The site on this target, an Imm33-like domain-containing protein from bacteria, poses a problem of mixed chemistry. Hydrophobic and aromatic side chains on its strands lie among acidic residues and lysines, so a binder has to cover nonpolar surface while accommodating the charges around it. Every structure and binding outcome here comes from prediction, not measurement.

Target sequence: MDRTQKVYVCIHVYEHKHPVKLVVHEDGDWMFLCGELHDDNPDNYKAIGVGHLLDWDPSLSEVLDLENNYEAERTGINSKWMRTNLLSSN

Starting binder, a nanobody (VHH): QVQLQESGGGLVQAGGSLRLSCAASGTSVRESIAGWYRQAPGKEREFVATILLRRVINYADSVKGRFTISRDNAKNTVYLQMNSLKPEDTAVYYCAVTELSPDEEEYWGQGTQVTVSS

Structure prediction before any mutation:
């Protein structure tokens, strides 16, 4: 993945307040989320280059090969990623 | 120039359904937060639903379970499926699109009237 790849993040990840616990690669888009509930404020999301996330948390390099239409989830920054096909459960 | 055109409003009996459409030009709904808001006479505009990508979806408590927001990226269009309509849902419904960083511009449609009779 190119470091300039546009990805979407929740505000908690953007502000470095919570670690990334959920990564979604769906319809060619990438989301990096803290996994917490967010209120209904539309300002809870930002778009950035993925390189900014990798500089902050290099462990995210472990999931940059996530296939399209998959998600990856972990319980914390030192936990293993669990990958799930978003299409197969239907 | 950005334009948002709502359609699909009208008069419907309580318990009925309507599907609103918001066709966008000059901005991409795929890369934006898209949403629906409504304003009843004499009231402030209120949040109804927003969508970012496929998975980030929020609803007002008053419409949860009855309304579904979706989008069609190929048509650059946002939808609001409204089921089990109540007289309290009577309002002008507005589509809004907010571009994300760097410019975060917000665009609004002209609105479409939804009237739910008892």

Numbering runs sequentially along each chain and follows no antibody scheme. All changes are in the binder, and each design is built on and compared with the reference, the best design so far. The starting binder, which is the first reference, meets the target through all three CDR loops and part of its framework.

## Design 1: A34M and E106A

Neither Ala34 in CDR1 nor Glu106 in CDR3 has a steady target contact. The predicted interaction loses strength against the reference when both change. The variant has no reliable pose, and the original contacts do not explain the loss.

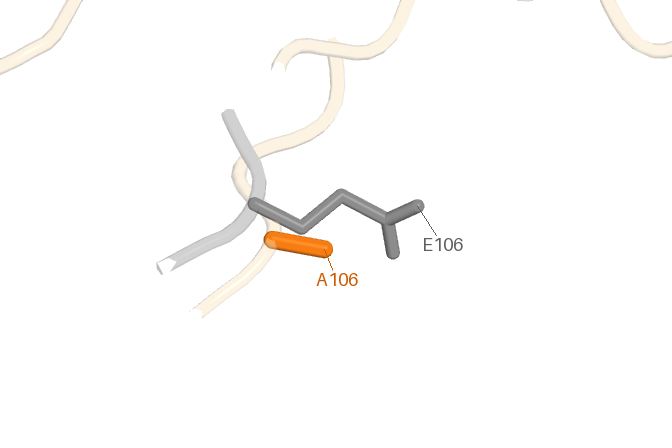
E106A, with no target residue near enough to draw; close-ups show old side chains in gray, new ones in orange and target residues in blue. Here and below, any dashes link polar atoms that lie close in one sampled model; the text goes by what most predictions agree on, which may be fewer bonds.

## Design 2: I33L and R55H

Ile33 in CDR1 rests on target Pro42, while Arg55 in CDR2 lies against target Val24 and Leu86 and pairs with Glu26. The binder bearing both changes is predicted to engage less tightly than the reference. Its placement is uncertain, but histidine, shorter and mostly neutral, would probably lose the salt bridge.

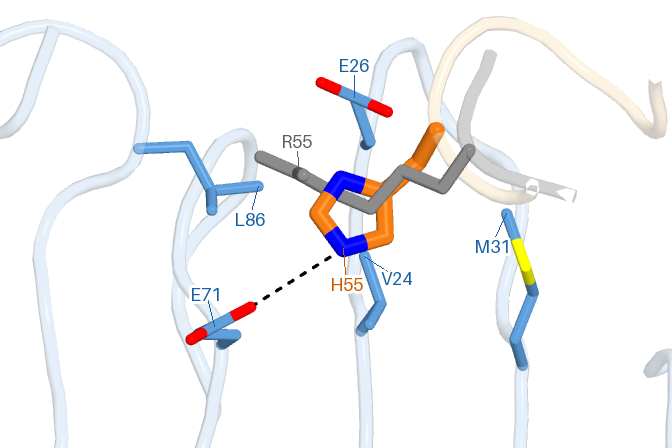
R55H with target Val24, Glu26, Met31, Glu71 and Leu86.

## Design 3: V56I and E104R

Val56 in CDR2 touches target Met31 and Tyr45, and Glu104 in CDR3 forms a salt bridge with target Lys46. Predicted binding is on par with the reference.

Ile56 adds contact with target Leu33. Arg104 pairs with target Asp43 and hydrogen-bonds to the backbone of Pro42 and Tyr45, but brings positive charge close to Lys46. Binder Arg55 also switches from target Glu26 to Glu71. Gains and costs may cancel, and neither change is kept.

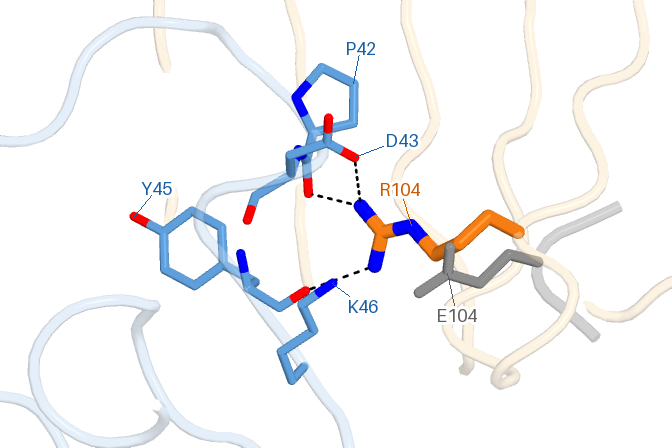
E104R with target Pro42, Asp43, Tyr45 and Lys46.

## Design 4: L100W and E104K

In CDR3, Leu100 leans on target Tyr8 and Glu104 pairs with target Lys46. Together, these changes appear to disfavor predicted binding. No dependable pose emerges. Tryptophan may crowd the space, and lysine gives up the salt bridge, although the charge reversal in design 3 was tolerated.

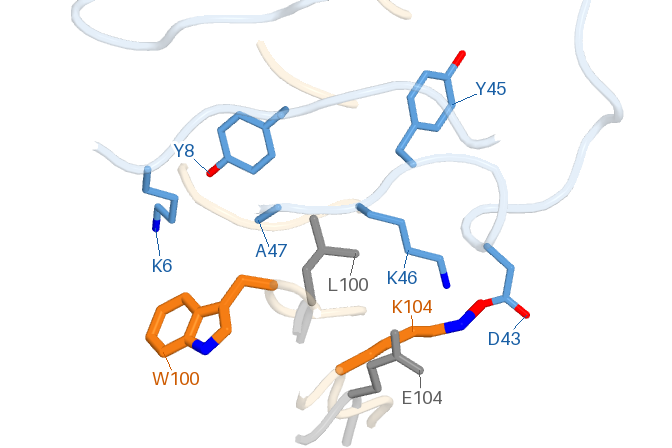
L100W and E104K with target Lys6, Tyr8, Asp43, Tyr45, Lys46 and Ala47.

## Design 5: R55K and V56I

These CDR2 neighbors span target Val24, Glu26 and Leu86 (from Arg55) and Met31 and Tyr45 (from Val56). Carrying both changes, the binder is expected to bind worse than the reference, and its position is unresolved. Since design 3 accommodated Ile56, suspicion falls on lysine, which keeps the charge but lacks arginine's flat end group.

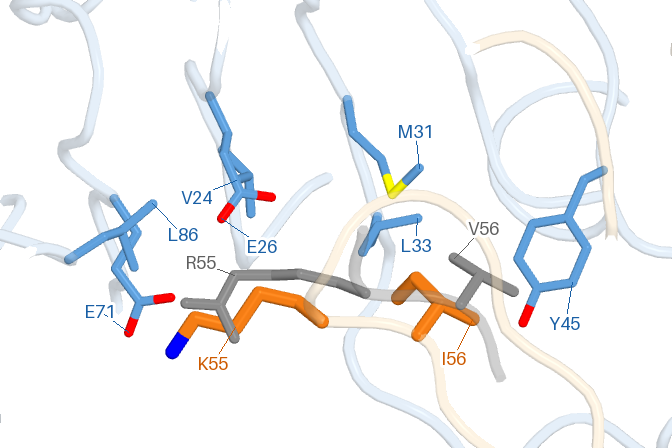
R55K and V56I with target Val24, Glu26, Met31, Leu33, Tyr45, Glu71 and Leu86.

## Design 6: E99N and E104Q

Both changes neutralize CDR3 acids: Glu99, which has no regular partner, and Glu104, which pairs with target Lys46. They appear to leave predicted binding about the same and are not kept. The pose is doubtful, so this only hints that the salt bridge is dispensable.

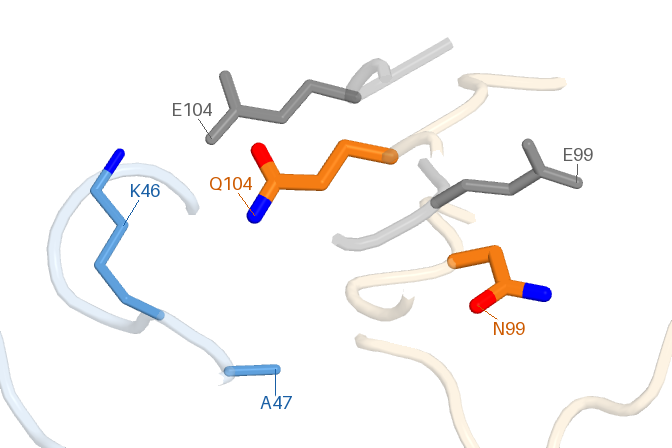
E104Q and E99N with target Lys46 and Ala47.

## Design 7: L52V and V56E

Leu52 and Val56 in CDR2 both contact target Tyr45, and Val56 also touches Met31. The variant's modelled interaction is weaker than that of the reference. Its contacts cannot be assigned, but shortening one hydrophobic side chain and charging the other plausibly spoils the cover over this patch.

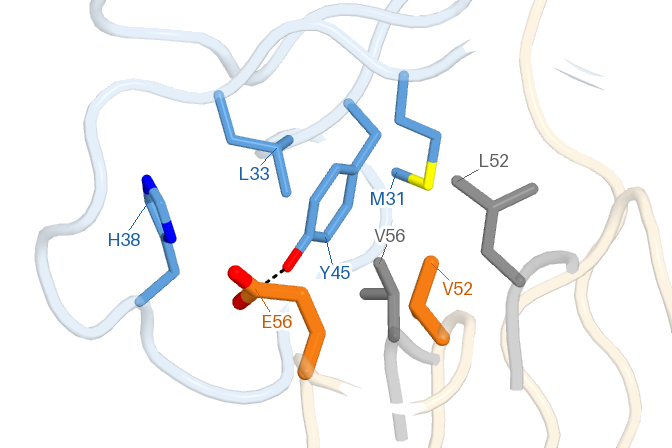
V56E and L52V with target Met31, Leu33, His38 and Tyr45.

## Design 8: E31D and I33V

In CDR1, Glu31 forms a salt bridge with target Lys6 and Ile33 sits on target Pro42. The binder bearing these changes is predicted to engage about as tightly as the reference, though without a trustworthy pose. Each shortens a side chain while preserving its character, which may explain the tolerance. The reference stands.

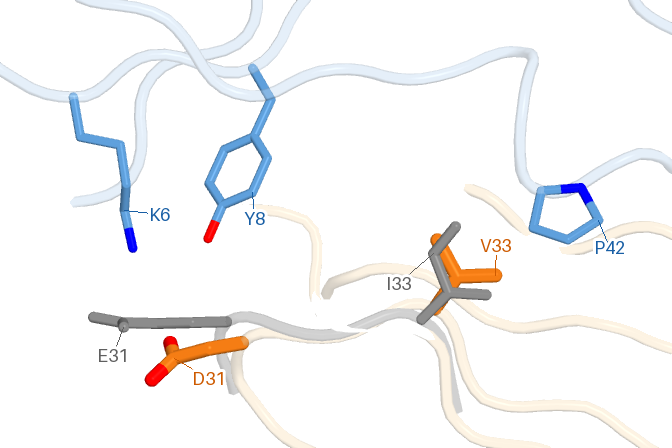
E31D and I33V with target Lys6, Tyr8 and Pro42.

## Design 9: E31L and L100N

Glu31 in CDR1 pairs with target Lys6, and Leu100 in CDR3 contacts target Tyr8. This variant's computed binding falls below that of the reference. Its geometry is unclear, but leucine cannot pair with a lysine, and polar asparagine probably covers an aromatic ring less well.

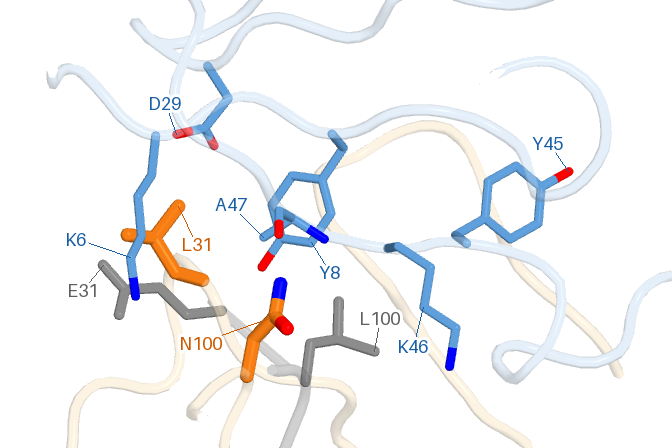
L100N and E31L with target Lys6, Tyr8, Asp29, Tyr45, Lys46 and Ala47.

## Design 10: I33V, R55Q, V56I and S101D

Binder Ile33 touches target Pro42, Arg55 meets Val24, Glu26 and Leu86, and Val56 meets Met31 and Tyr45. Ser101 in CDR3 has no lasting contact. As a set, the changes appear to disfavor predicted binding, and no clear pose results. Val33 and Ile56 were tolerated earlier, which points tentatively to Gln55 or Asp101.

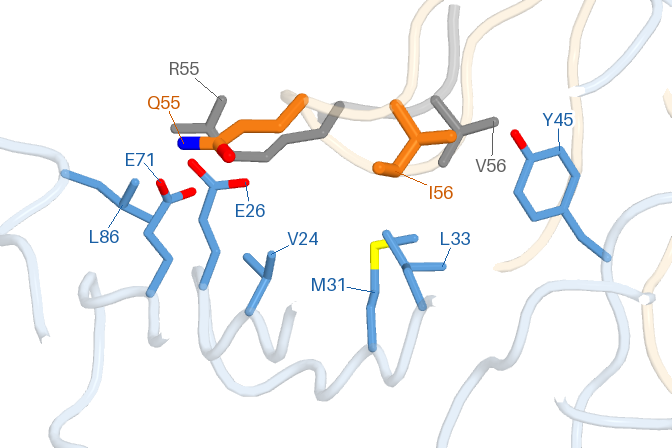
R55Q and V56I with target Val24, Glu26, Met31, Leu33, Tyr45, Glu71 and Leu86.

## Design 11: L53D and E104Y

Leu53 in CDR2 nestles against target Tyr8, Asp29 and Met31, while Glu104 pairs with target Lys46. Carrying both changes, the binder is predicted to bind worse than the reference. The arrangement is uncertain, but Asp53 would replace hydrophobic contact with a negative charge beside target Asp29.

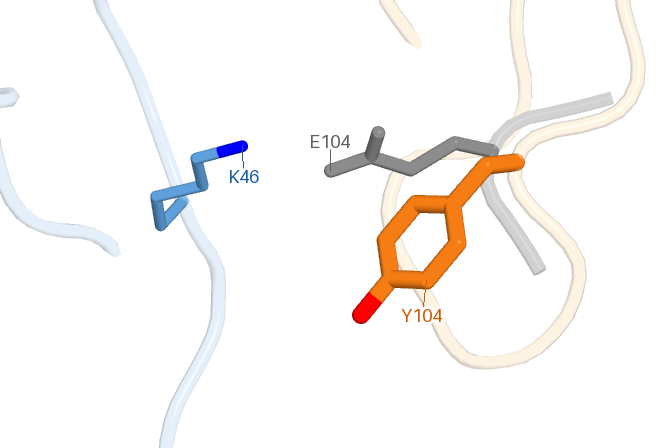
E104Y with target Lys46, the variant overlaid on the earlier design's pose.

## Design 12: L52G and R55Q

In CDR2, Leu52 contacts target Tyr45, and Arg55 contacts target Val24, Glu26 and Leu86. The changes appear to impair modelled binding, and the binder cannot be placed with confidence. Glycine removes the side chain that met the ring, and glutamine offers less reach and no charge, so either could contribute.

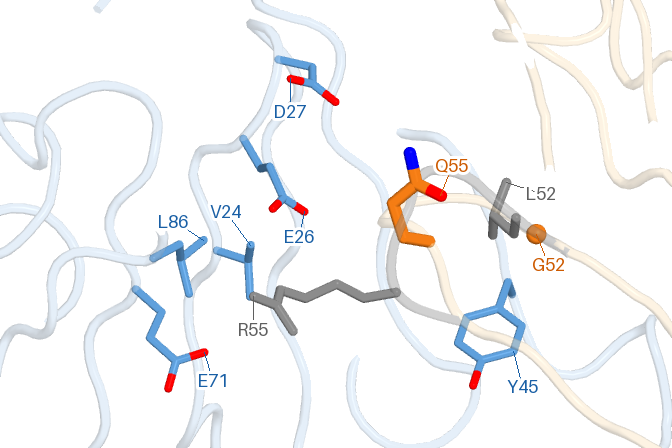
R55Q and L52G with target Val24, Glu26, Asp27, Tyr45, Glu71 and Leu86, the variant overlaid on the earlier design's pose.

## Design 13: R30T, E31Q, R55Y and N58R

Arg30 in CDR1 pairs with target Asp29 and hydrogen-bonds to the backbone of Asp27. Binder Glu31 and Arg55 pair with target Lys6 and Glu26 respectively, and Asn58 in CDR2 touches target Asp40. The predicted interaction loses strength against the reference, with no settled pose. Removing several salt bridges at once may be responsible, but no single change can be blamed.

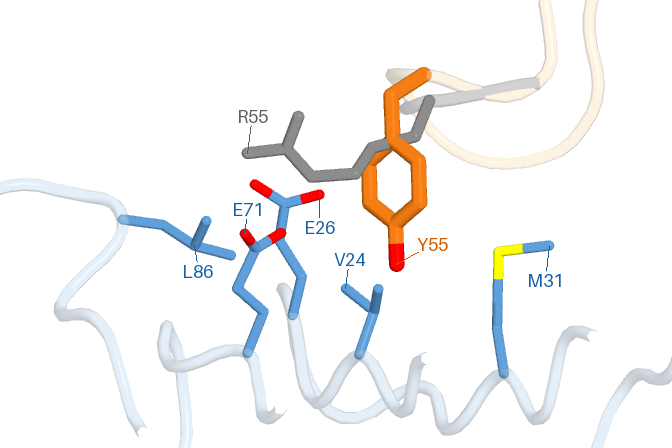
R55Y with target Val24, Glu26, Met31, Glu71 and Leu86, the variant overlaid on the earlier design's pose.

## Design 14: I33L, R54P, R55K and N58T

Arg54 in CDR2 forms salt bridges with target Glu26 and Asp27, and Arg55 shares Glu26. Binder Ile33 and Asn58 touch target Pro42 and Asp40 respectively. This binder is expected to engage less tightly than the reference. Its pose is unreliable, but proline removes a charge facing the acids and could distort the loop.

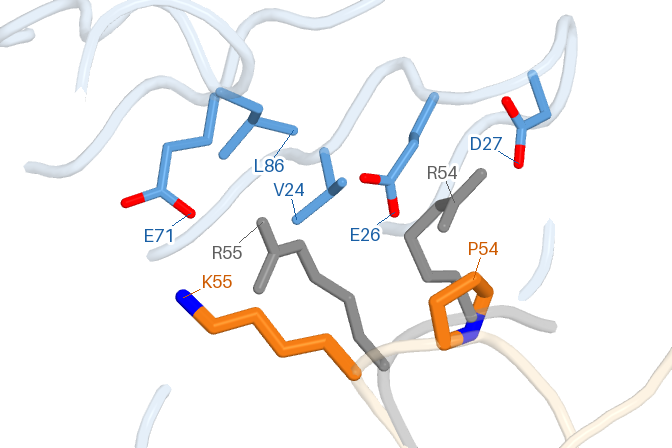
R55K and R54P with target Val24, Glu26, Asp27, Glu71 and Leu86, the variant overlaid on the earlier design's pose.

## Design 15: R30K and R55K

Binder Arg30 engages target Asp27 and Asp29, and Arg55 engages Val24, Glu26 and Leu86. Predicted binding is weaker than that of the reference, and the new contacts are undetermined. Net charge is unchanged, suggesting that shape or hydrogen bonding matters at one or both positions.

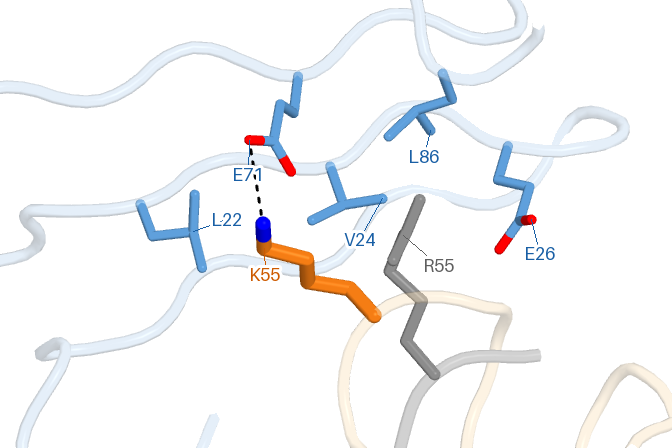
R55K with target Leu22, Val24, Glu26, Glu71 and Leu86.

## Design 16: E31D and L53F

Binder Glu31 pairs with target Lys6, and Leu53 fits among target Tyr8, Asp29 and Met31. Taken together, the changes appear to disfavor computed binding. No firm pose is available. Design 8 tolerated Asp31, so a phenyl ring too bulky for this space is the likelier cause.

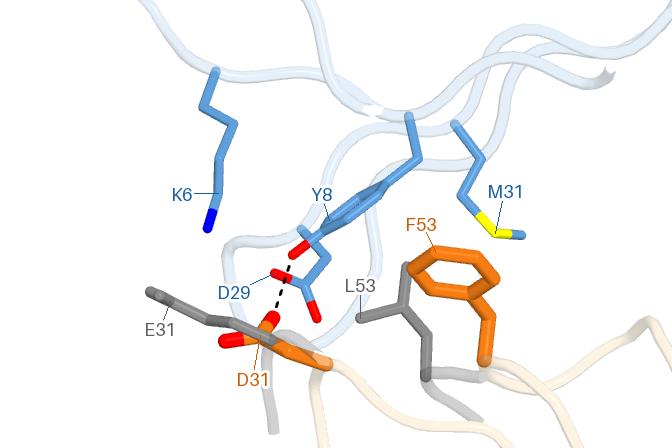
L53F and E31D with target Lys6, Tyr8, Asp29 and Met31.

## Design 17: I33V and S101W

Ile33 in CDR1 rests on target Pro42, and Ser101 in CDR3 has no steady partner. Carrying both changes, the binder is predicted to bind far better than the reference, and it becomes the new reference.

Trp101 lies against target Lys6, Ala47 and Ile48, while Val33 only grazes Pro42. Binder Tyr37, in the framework, now reaches target Pro42, and binder Leu100 reaches Lys46. The indole plausibly adds buried surface, and the smaller valine may let the binder settle differently, but neither change is tested alone.

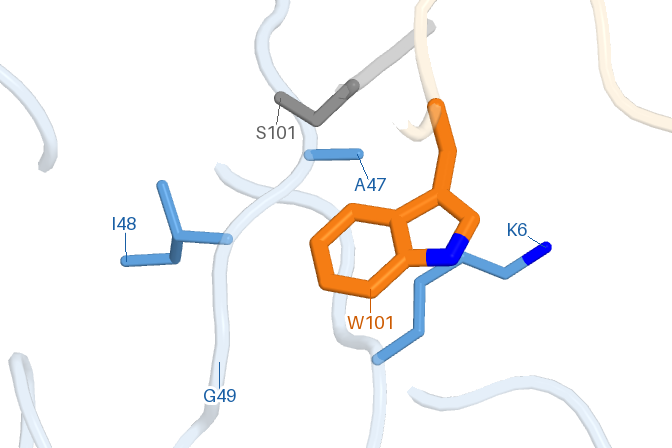
S101W with target Lys6, Ala47, Ile48 and Gly49, the earlier binder overlaid on the variant's pose.

## Design 18: T50I, W101T, E104Q and E106L

Thr50 in CDR2 touches target Pro42. In CDR3, Trp101 covers target Lys6, Ala47 and Ile48, Glu104 pairs with Lys46, and Glu106 has no stable contact. The changes appear to improve predicted binding, and all are carried forward.

Ile50 stays on target Pro42, Leu106 meets Pro42 and Asp43, and Gln104 hydrogen-bonds to the backbone of Tyr45. Binder Val33 now packs against target Pro42 and Tyr45, and binder Tyr37 bonds to the backbone of Asp40. Thr101 makes no steady contact, so the tryptophan is not essential here. Also lost are the links from binder Arg30, Leu52 and Arg55 to the target's Asp27 backbone, Tyr8 and Glu26, respectively. Better hydrophobic enclosure of Pro42 and less negative charge near Asp43 may outweigh these losses.

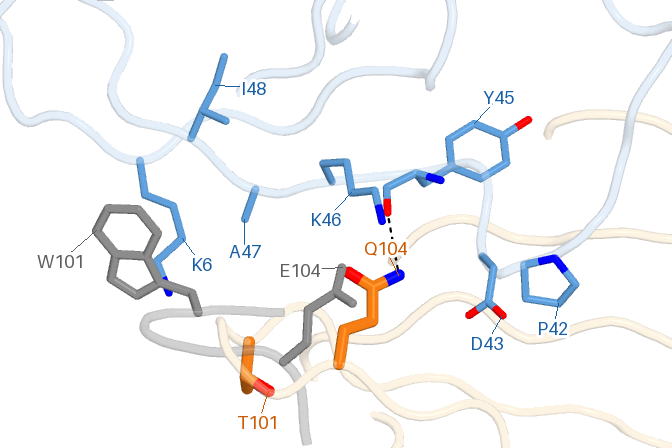
E104Q and W101T with target Lys6, Pro42, Asp43, Tyr45, Lys46, Ala47 and Ile48.

## Design 19: R55Y and N58G

In this reference, Arg55 lies on target Val24 and Met31 and pairs with Glu71, while Asn58 only brushes target Asp40. The variant's predicted interaction gains strength over the reference, and both changes are kept.

Tyr55 packs against target Leu22, Val24, Met31 and Glu71, and hydrogen-bonds to Glu71. Gly58 lightly touches target Leu37. Binder Phe47 gains contact with target Leu37, Ile57 with Tyr45, and Thr98 a hydrogen bond to Asp43. Tyrosine seems suited to a hydrophobic patch with an acid at its edge, and glycine may make room nearby. Their contributions cannot be separated, and Tyr55 also appeared in the weaker design 13, so context probably matters.

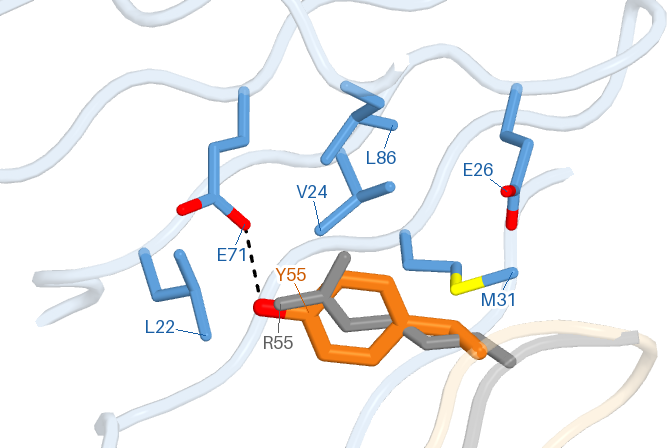
R55Y with target Leu22, Val24, Glu26, Met31, Glu71 and Leu86.

## The resulting binder

Design 19 is the best overall, with a confidently modelled interface and predicted binding far stronger than at the start. It carries I33V, T50I, R55Y, N58G, S101T, E104Q and E106L.

Final sequence: QVQLQESGGGLVQAGGSLRLSCAASGTSVRESVAGWYRQAPGKEREFVAIILLRYVIGYADSVKGRFTISRDNAKNTVYLQMNSLKPEDTAVYYCAVTELTPDQELYWGQGTQVTVSS

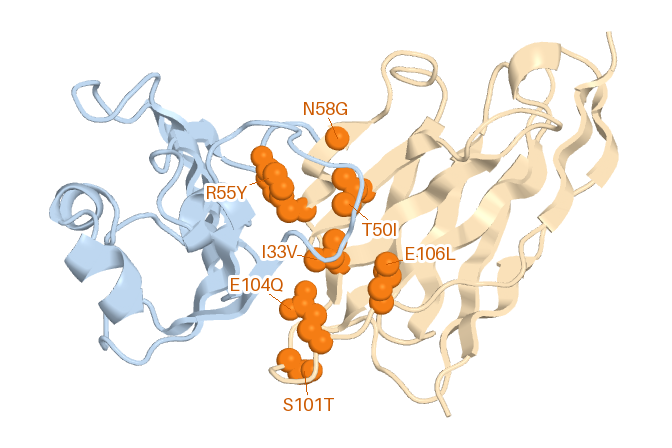
The whole final complex, with the target pale blue, the binder pale orange and side chains that differ from the start as orange spheres.

## What the target wants

The predictions favor close, largely nonpolar cover of target Pro42, supplied by binder Val33, Tyr37, Ala96, Thr98 and Leu106. They also favor aliphatic side chains over target Tyr8, Met31 and Tyr45, notably binder Leu52, Leu53, Ile57 and Leu100. At binder position 55, a ring with a hydrogen-bond donor suits target Leu22, Val24, Met31 and Glu71, at least alongside the other retained changes.

Polar contacts complete the interface. The best model keeps an acid at binder position 31 for target Lys6 and an arginine at 54 for Asp27. Neutral hydrogen bonds run from binder Tyr37 and Gln104 to the target backbone, and from Thr98 to Asp43. A salt bridge to target Lys46 appears unnecessary.

The predictions argue against acids at binder positions 53 and 56, shrinking Leu52, bulky rings at 53 or 100, asparagine at 100, proline at 54, and lysine, histidine or glutamine at 55. These cautions are tentative, since each comes from designs with several changes and uncertain poses.